The target is cytochrome c from Alphaproteobacteria.

Target sequence: MAGLALAGAAITWAFAPSGGSDVRIAEGRALYAEHCAACHGANLEGQPNWKERLPSGRLPAPPHDETGHTWHHSDRQLIAITKHGPGALVPGYESDMPGFAGVLTDAEIEAVLAYIKSTWPEREHAFQEQRTRADPGP

Starting nanobody, numbered sequentially along its chain: QVQLVESGGGLVQPRGSLRLSCAASGFISDFSFVSWYRQAPGKEREMVSTIFIKSGKSNYSDSVKGRFTISRDNAKNTVYLHMNSLKPEDTAVYYCNARSISENPWGQGTQVTVSS

Structure prediction before any mutation:
Amino acid sequence: MAGLALAGAAITWAFAPSGGSDVRIAEGRALYAEHCAACHGANLEGQPNWKERLPSGRLPAPPHDETGHTWHHSDRQLIAITKHGPGALVPGYESDMPGFAGVLTDAEIEAVLAYIKSTWPEREHAFQEQRTRADPGP
Amino acid sequence: QVQLVESGGGLVQPRGSLRLSCAASGFISDFSFVSWYRQAPGKEREMVSTIFIKSGKSNYSDSVKGRFTISRDNAKNTVYLHMNSLKPEDTAVYYCNARSISENPWGQGTQVTVSS
């Protein structure tokens, strides 16, 4: 009796929503679906043939999963790209990605990035954390 | 497939105003966002403004911020670009583009010419 009661209580507690990362990731998932998925894919898979230039000379939206290059960038770089487009890192870079400054708040951008990171395997997540430590914000 | 048709371009004097329309043949509520782009002769195409259809929030390039306003009317399936304080540098063909997970239509463009 005591064993089943304790196990049941522990299970229900483990699934209870709380503040912090779970809420932030859930918010990020919703924001990703609304603002990013049309280009980067509902499953973060990017566009077909994303490594090849379109007839316009621009690149298709890359994956945000482990097969892409998103985890190669620090938080500072990812925030800058999200706010201002890829030209924030590579002057003269021509992109069809809209900037999200004024559309998403800083906290919302961080939530989207937290969601994206939550989908990565441990190796890619740890690599990106090291990139972020090596490139702290201003 | 949804078709987009731009209208409202024309010749205007400096400091004048124009309203461009981007009329969709289907529901704009099916798209994540609609953008206006422009291309001047000899220049690369550039994004001017984007409106996110669900939230109604928008952004602008630095070159037009404070002078242009993007808006939508979901009932009419139309996106507008209100252009004020026009400059000769705004002379270009203006294109609308809409984006969803399944479609990425472009309009054929409307010419805006600001006399110098």

Every structure and outcome here is computed rather than measured, so any statement about binding is a prediction.

How does F52L+S58G compare with the starting design, which serves as the first reference? The binder's Phe52, in CDR2, rests against the target's His35, Phe100 and Val103, while Ser58 grazes the target's Gly102 and Val103. The variant comes out far behind in the prediction, with no reliable binding arrangement. Leucine may cover this patch less well than a flat ring, though glycine could also loosen the backbone.

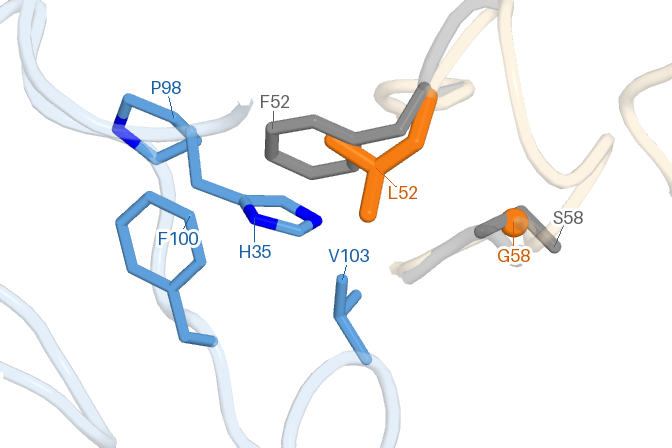
F52L+S58G laid onto the reference pose near target His35, Pro98, Phe100 and Val103, with old side chains gray, new ones orange and target residues blue. Only one of the repeated predictions is pictured each time, with dashes for its possible hydrogen bonds; the text counts only contacts that most of the models share.

What happens with F52Y+S58Y, which puts tyrosine at both positions? Phe52's ring gains a hydroxyl, and the lightly touching Ser58 becomes bulky. The variant underperforms heavily in silico and cannot be placed with confidence. The hydroxyl may suit the largely nonpolar patch poorly, or Tyr58 may crowd its surroundings.

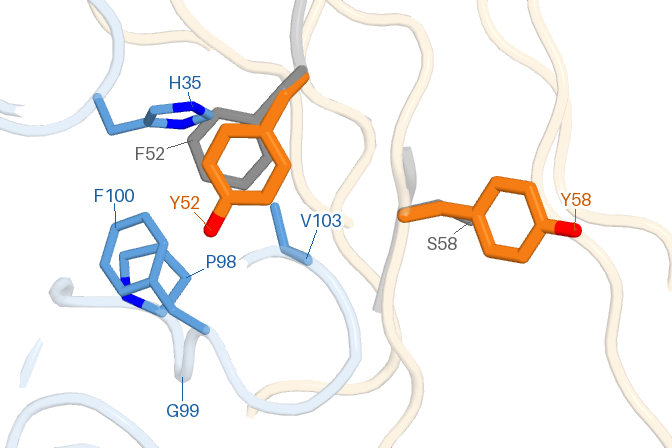
F52Y+S58Y beside target His35, Pro98, Gly99, Phe100 and Val103.

What does F33A do? The binder's Phe33, in CDR1, lies against the target's Cys39 and Pro98. This variant falls far behind in the prediction, leaving no dependable model of the complex. Aromatic rings stack well on proline, and a methyl group probably cannot span the same surface.

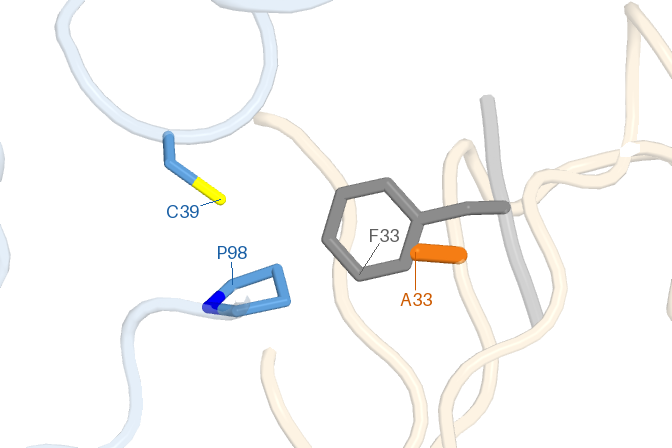
F33A with target Cys39 and Pro98.

How does R99P fare? In CDR3, the binder's Arg99 hydrogen-bonds to the target's Ala38 backbone and to Gln47, and leans on Cys39. The variant underperforms by a wide margin in silico, and its placement is uncertain. Proline has neither arginine's reach nor its hydrogen-bond donors, and it may also distort the loop.

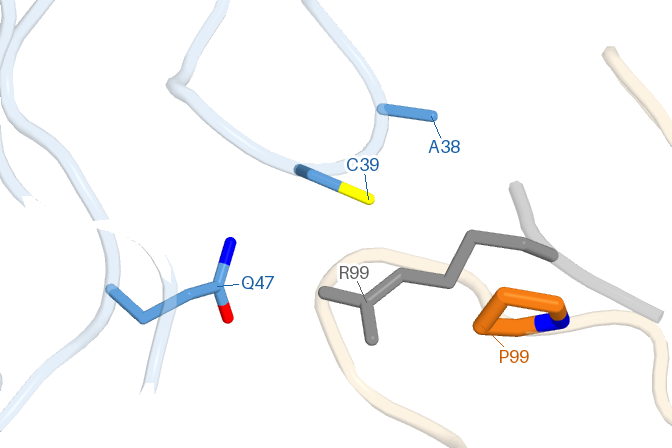
R99P laid onto the reference pose, with target Ala38, Cys39 and Gln47.

What follows from K57Y+I101G? The binder's Lys57, in CDR2, lies along the target's Val103, and Ile101, in CDR3, brushes the target's Ala37, Ala38 and Ala42. The prediction puts this variant far behind, without a trustworthy complex. Glycine gives up a hydrophobic side chain facing the alanines, and tyrosine may fit less easily than flexible lysine. Either could be responsible.

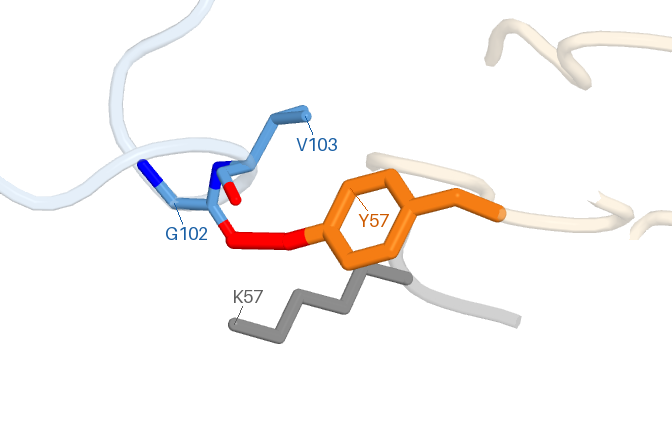
K57Y next to target Gly102 and Val103.

How does F52L+I101V perform, with both positions kept hydrophobic? It replaces the ring that meets the target's His35, Phe100 and Val103, and shortens the side chain near the target's alanines. In silico it underperforms severely, and no convincing interface forms. Both Leu52 variants fare badly, which suggests that the ring matters, although each carries a second mutation.

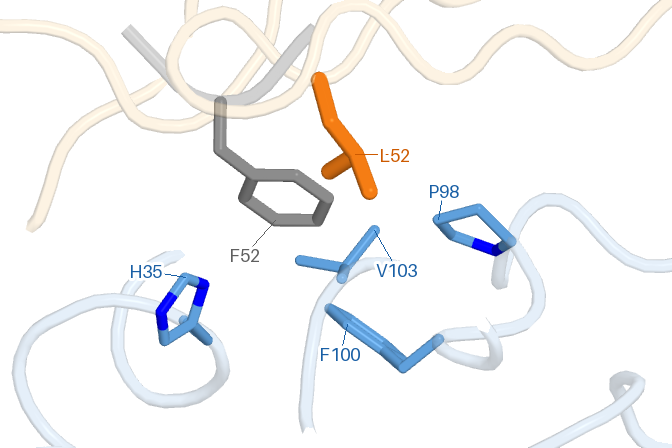
F52L among target His35, Pro98, Phe100 and Val103.

What is the effect of K54R+S55D? Both positions are in CDR2 and face the target's Glu34, which Lys54 rests against and Ser55 only skims. The variant comes out far behind in the prediction and has no well-defined position on the target. Arginine preserves the positive charge, so repulsion between the new aspartate and Glu34 is a plausible cause, though this pair cannot isolate it.

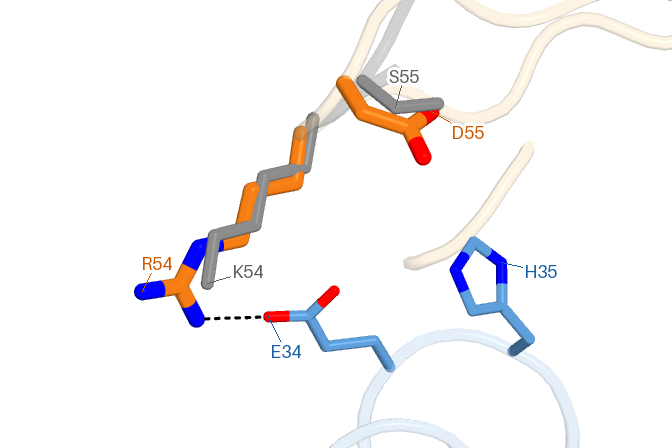
K54R+S55D facing target Glu34 and His35.

Where does N59S land? The binder's Asn59, in CDR2, hydrogen-bonds to the backbone of the target's Gly99 and presses against Val103. The variant outperforms the reference in silico and takes its place. Ser59 keeps the hydrogen bond and gives up the Val103 contact. A shorter polar side chain may make that bond with less crowding, letting the surfaces settle together.

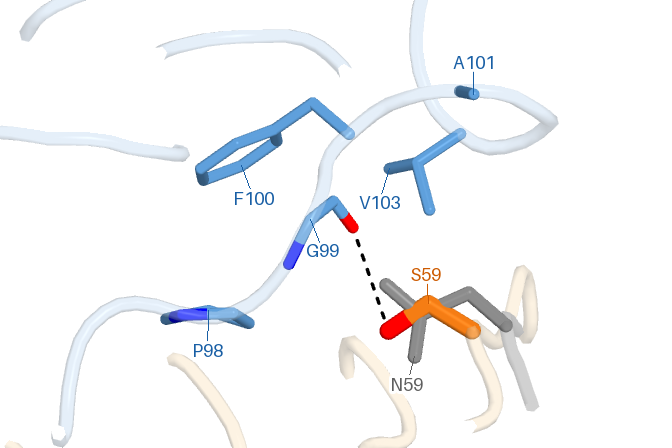
N59S alongside target Pro98, Gly99, Phe100, Ala101 and Val103.

With Ser59 in place, what does F52P+R99K do? It changes the binder's ring at the target's His35, Phe100 and Val103, along with the arginine that bonds to the target's Ala38 and Gln47. The variant ends up far behind in the prediction, with no credible docking. Proline removes the aromatic surface and constrains the backbone. Lysine keeps the charge but lacks arginine's spread of donors, so both mutations could contribute.

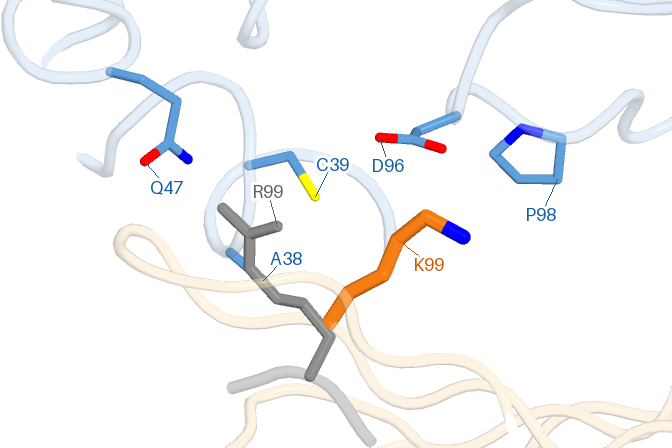
R99K with target Ala38, Cys39, Gln47, Asp96 and Pro98.

What about S59N+I101V? In the reference, the binder's Ser59 bonds to the target's Gly99 backbone, and Ile101 now sits firmly against the target's Ala37 and Ala42. The variant underperforms markedly in silico. Asn59 keeps the bond and recovers its Val103 contact, but Val101 reaches only Ala37. Elsewhere, the binder's Tyr37 shifts its hydrogen bond to the backbone of the target's Asp96, the binder's Met47 loses touch with that aspartate, and its Glu44 comes against the target's Glu94. Undoing N59S probably accounts for part of the drop, and valine's shorter reach may add to it.

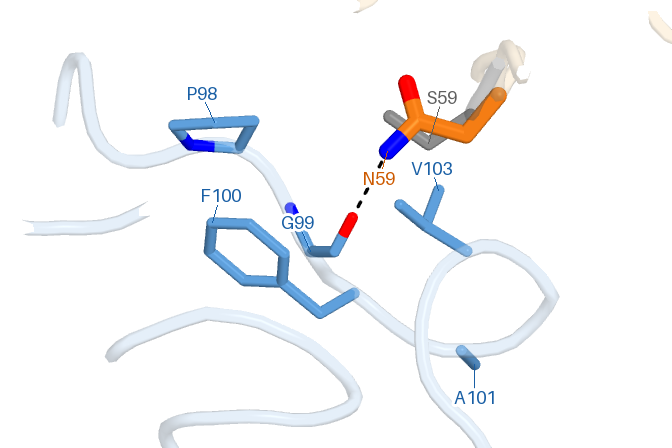
S59N near target Pro98, Gly99, Phe100, Ala101 and Val103.

How does S32T+I101M compare? The binder's Ser32, in CDR1, lightly touches the target's Glu34 and Ala38, while Ile101 meets Ala37 and Ala42. This variant comes out ahead in the prediction and becomes the reference. Met101 lies against all three target alanines, Ala38 included, and Thr32 adds a faint contact with His35. The binder's Phe33 also regains a contact with the target's Pro98 that the previous reference lacked. Long, flexible methionine seems suited to this shallow nonpolar surface, though threonine may share the credit.

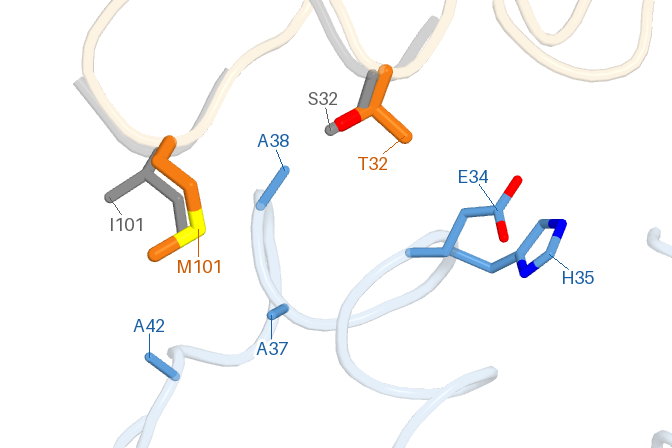
S32T+I101M with target Glu34, His35, Ala37, Ala38 and Ala42.

What comes of T50A+S58A, two mutations in CDR2? The binder's Thr50 rests on the target's Pro98, and Ser58 is at the fringe of Gly102 and Val103. In silico the variant outperforms the reference, and both alanines are carried forward. Ala50 only grazes Pro98 and Ala58 keeps its light contacts, but the binder's Phe52 now reaches Pro98 as well. Trimming position 50 may make room for the ring, although the two mutations are not tested separately.

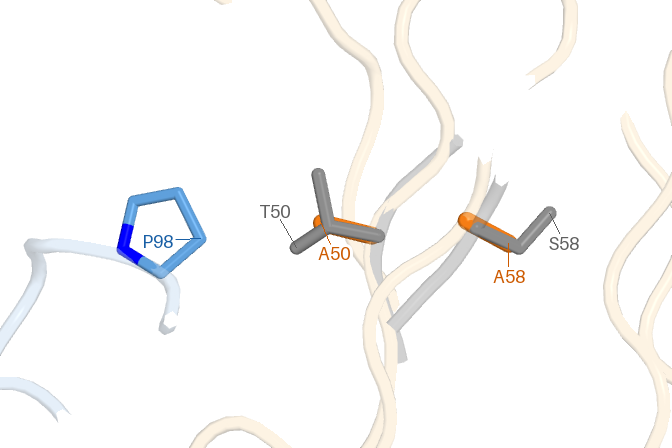
T50A+S58A shown with target Pro98.

What does T32Y+M101V change? The binder's Thr32 skims the target's Glu34, His35 and Ala38, and Met101 covers the three alanines nearby. The prediction leaves the variant far behind and offers no reliable complex. Valine probably cannot span the alanines, in keeping with its short reach in S59N+I101V, and tyrosine may be too large beside the target's helix.

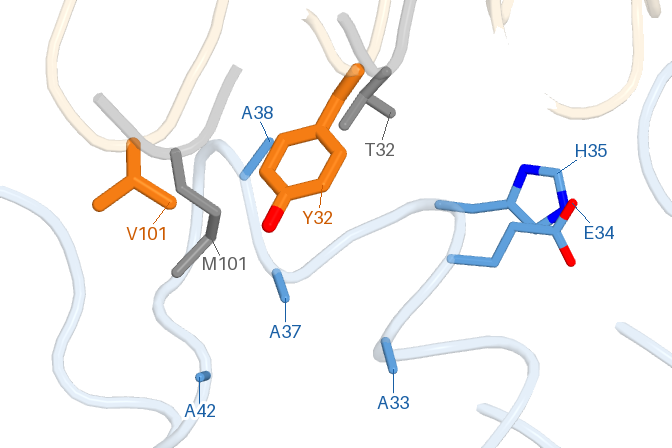
T32Y+M101V against target Ala33, Glu34, His35, Ala37, Ala38 and Ala42.

How does T32I+S59G turn out? It removes two binder hydroxyls: that of Thr32, near the target's Glu34, His35 and Ala38, and that of Ser59, the residue bonded to the target's Gly99 backbone. The variant underperforms greatly in silico, and its binding position is unresolved. Glycine has no side chain to make the bond that both serine and asparagine supply, and isoleucine may be unwelcome beside a glutamate.

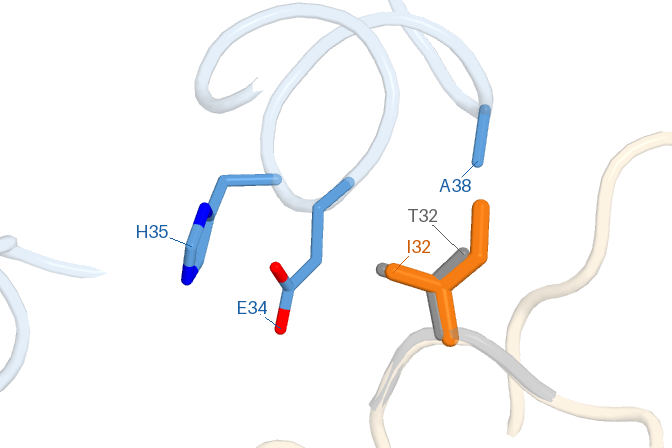
T32I laid onto the reference pose, with target Glu34, His35 and Ala38.

What happens with S55I alone? The binder's Ser55 makes only glancing contact with the target's Glu34. The variant comes out far behind in the prediction, with no dependable interface. So slight a contact does not explain the loss. A branched, nonpolar side chain may disturb the CDR2 turn or sit poorly in charged surroundings.

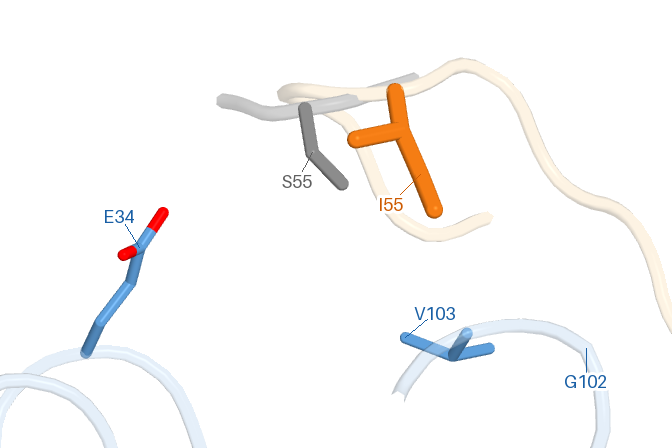
S55I near target Glu34, Gly102 and Val103.

How does R99Y do? The binder's Arg99 still bonds to the target's Ala38 backbone and Gln47 while lying against Cys39. This variant underperforms by a large margin in silico. Tyr99 keeps the Cys39 contact but makes neither hydrogen bond, and the binder's Met101 loses the target's Ala42. The binder's Glu44 also replaces Glu46 as the like charge near the target's Glu94. Together with the proline and lysine variants, this suggests that arginine's hydrogen bonds matter more than filling the space.

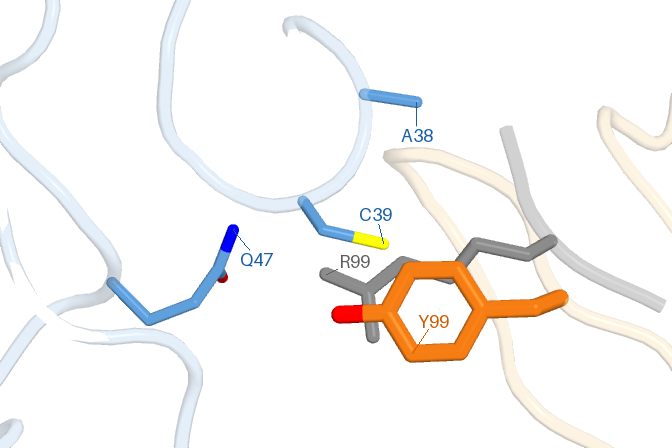
R99Y with target Ala38, Cys39 and Gln47.

What does S55R bring? It exchanges the binder's serine at the edge of the target's Glu34 for a long, positively charged side chain. The variant comes out about level in the prediction, so the reference stays. Arg55 forms a salt bridge with the target's Glu108, whose benefit may be offset by the cost of desolvating and fixing a flexible side chain. Since arginine is tolerated, size alone is unlikely to explain the isoleucine result.

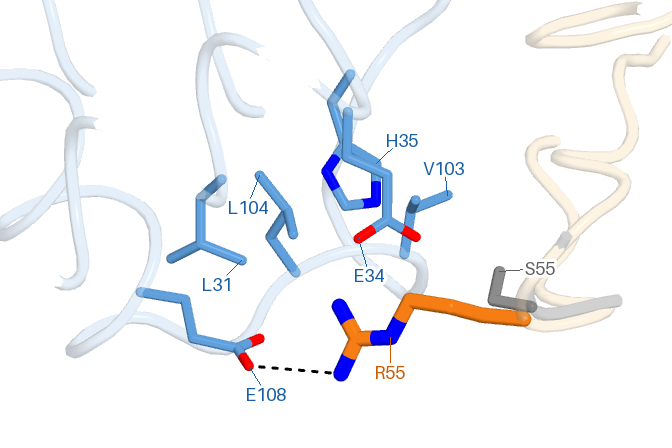
S55R among target Leu31, Glu34, His35, Val103, Leu104 and Glu108.

The best design overall carries S32T+T50A+S58A+N59S+I101M. It comes out far ahead of the starting nanobody in the prediction, with a confidently modelled interface.

Final sequence: QVQLVESGGGLVQPRGSLRLSCAASGFISDFTFVSWYRQAPGKEREMVSAIFIKSGKASYSDSVKGRFTISRDNAKNTVYLHMNSLKPEDTAVYYCNARSMSENPWGQGTQVTVSS

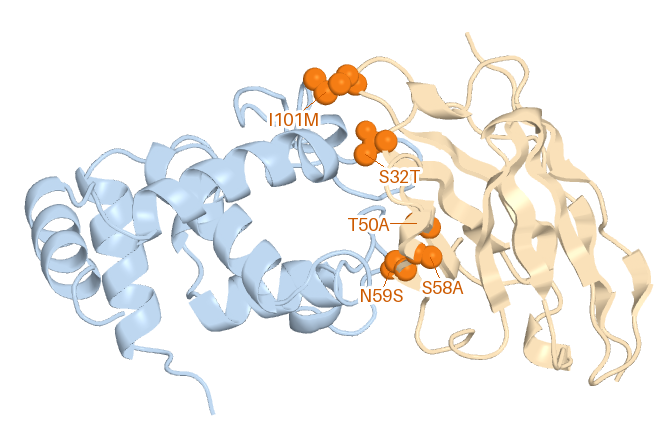
The final complex, with the target pale blue, the binder pale orange and the side chains that differ from the start as orange spheres.

The predictions favor a binder that covers the target's nonpolar surface and anchors itself with a few well-placed hydrogen bonds. Phenylalanine is preferred at binder position 33, against the target's Cys39 and Pro98, and apparently at 52, against His35, Pro98, Phe100 and Val103. Position 99 wants arginine to reach the target's Ala38 backbone and Gln47, and 59 wants a small polar side chain, serine over asparagine, for the Gly99 backbone. Methionine at 101 to cover the target's alanines, threonine at 32 and alanines at 50 and 58 are also favored, though only as paired mutations. The binder's framework completes the modelled interface, with Tyr37 and Met47 at the target's Asp96 and Arg45 at its Arg58.

The predictions weigh against removing the ring at 33 or the arginine at 99, and against isoleucine at 55. With less certainty, because the mutations come in pairs, they also disfavor replacing Phe52 or Lys57, shortening 101, putting glycine at 59, adding bulk at 32 or 58, and placing an acid near the target's Glu34.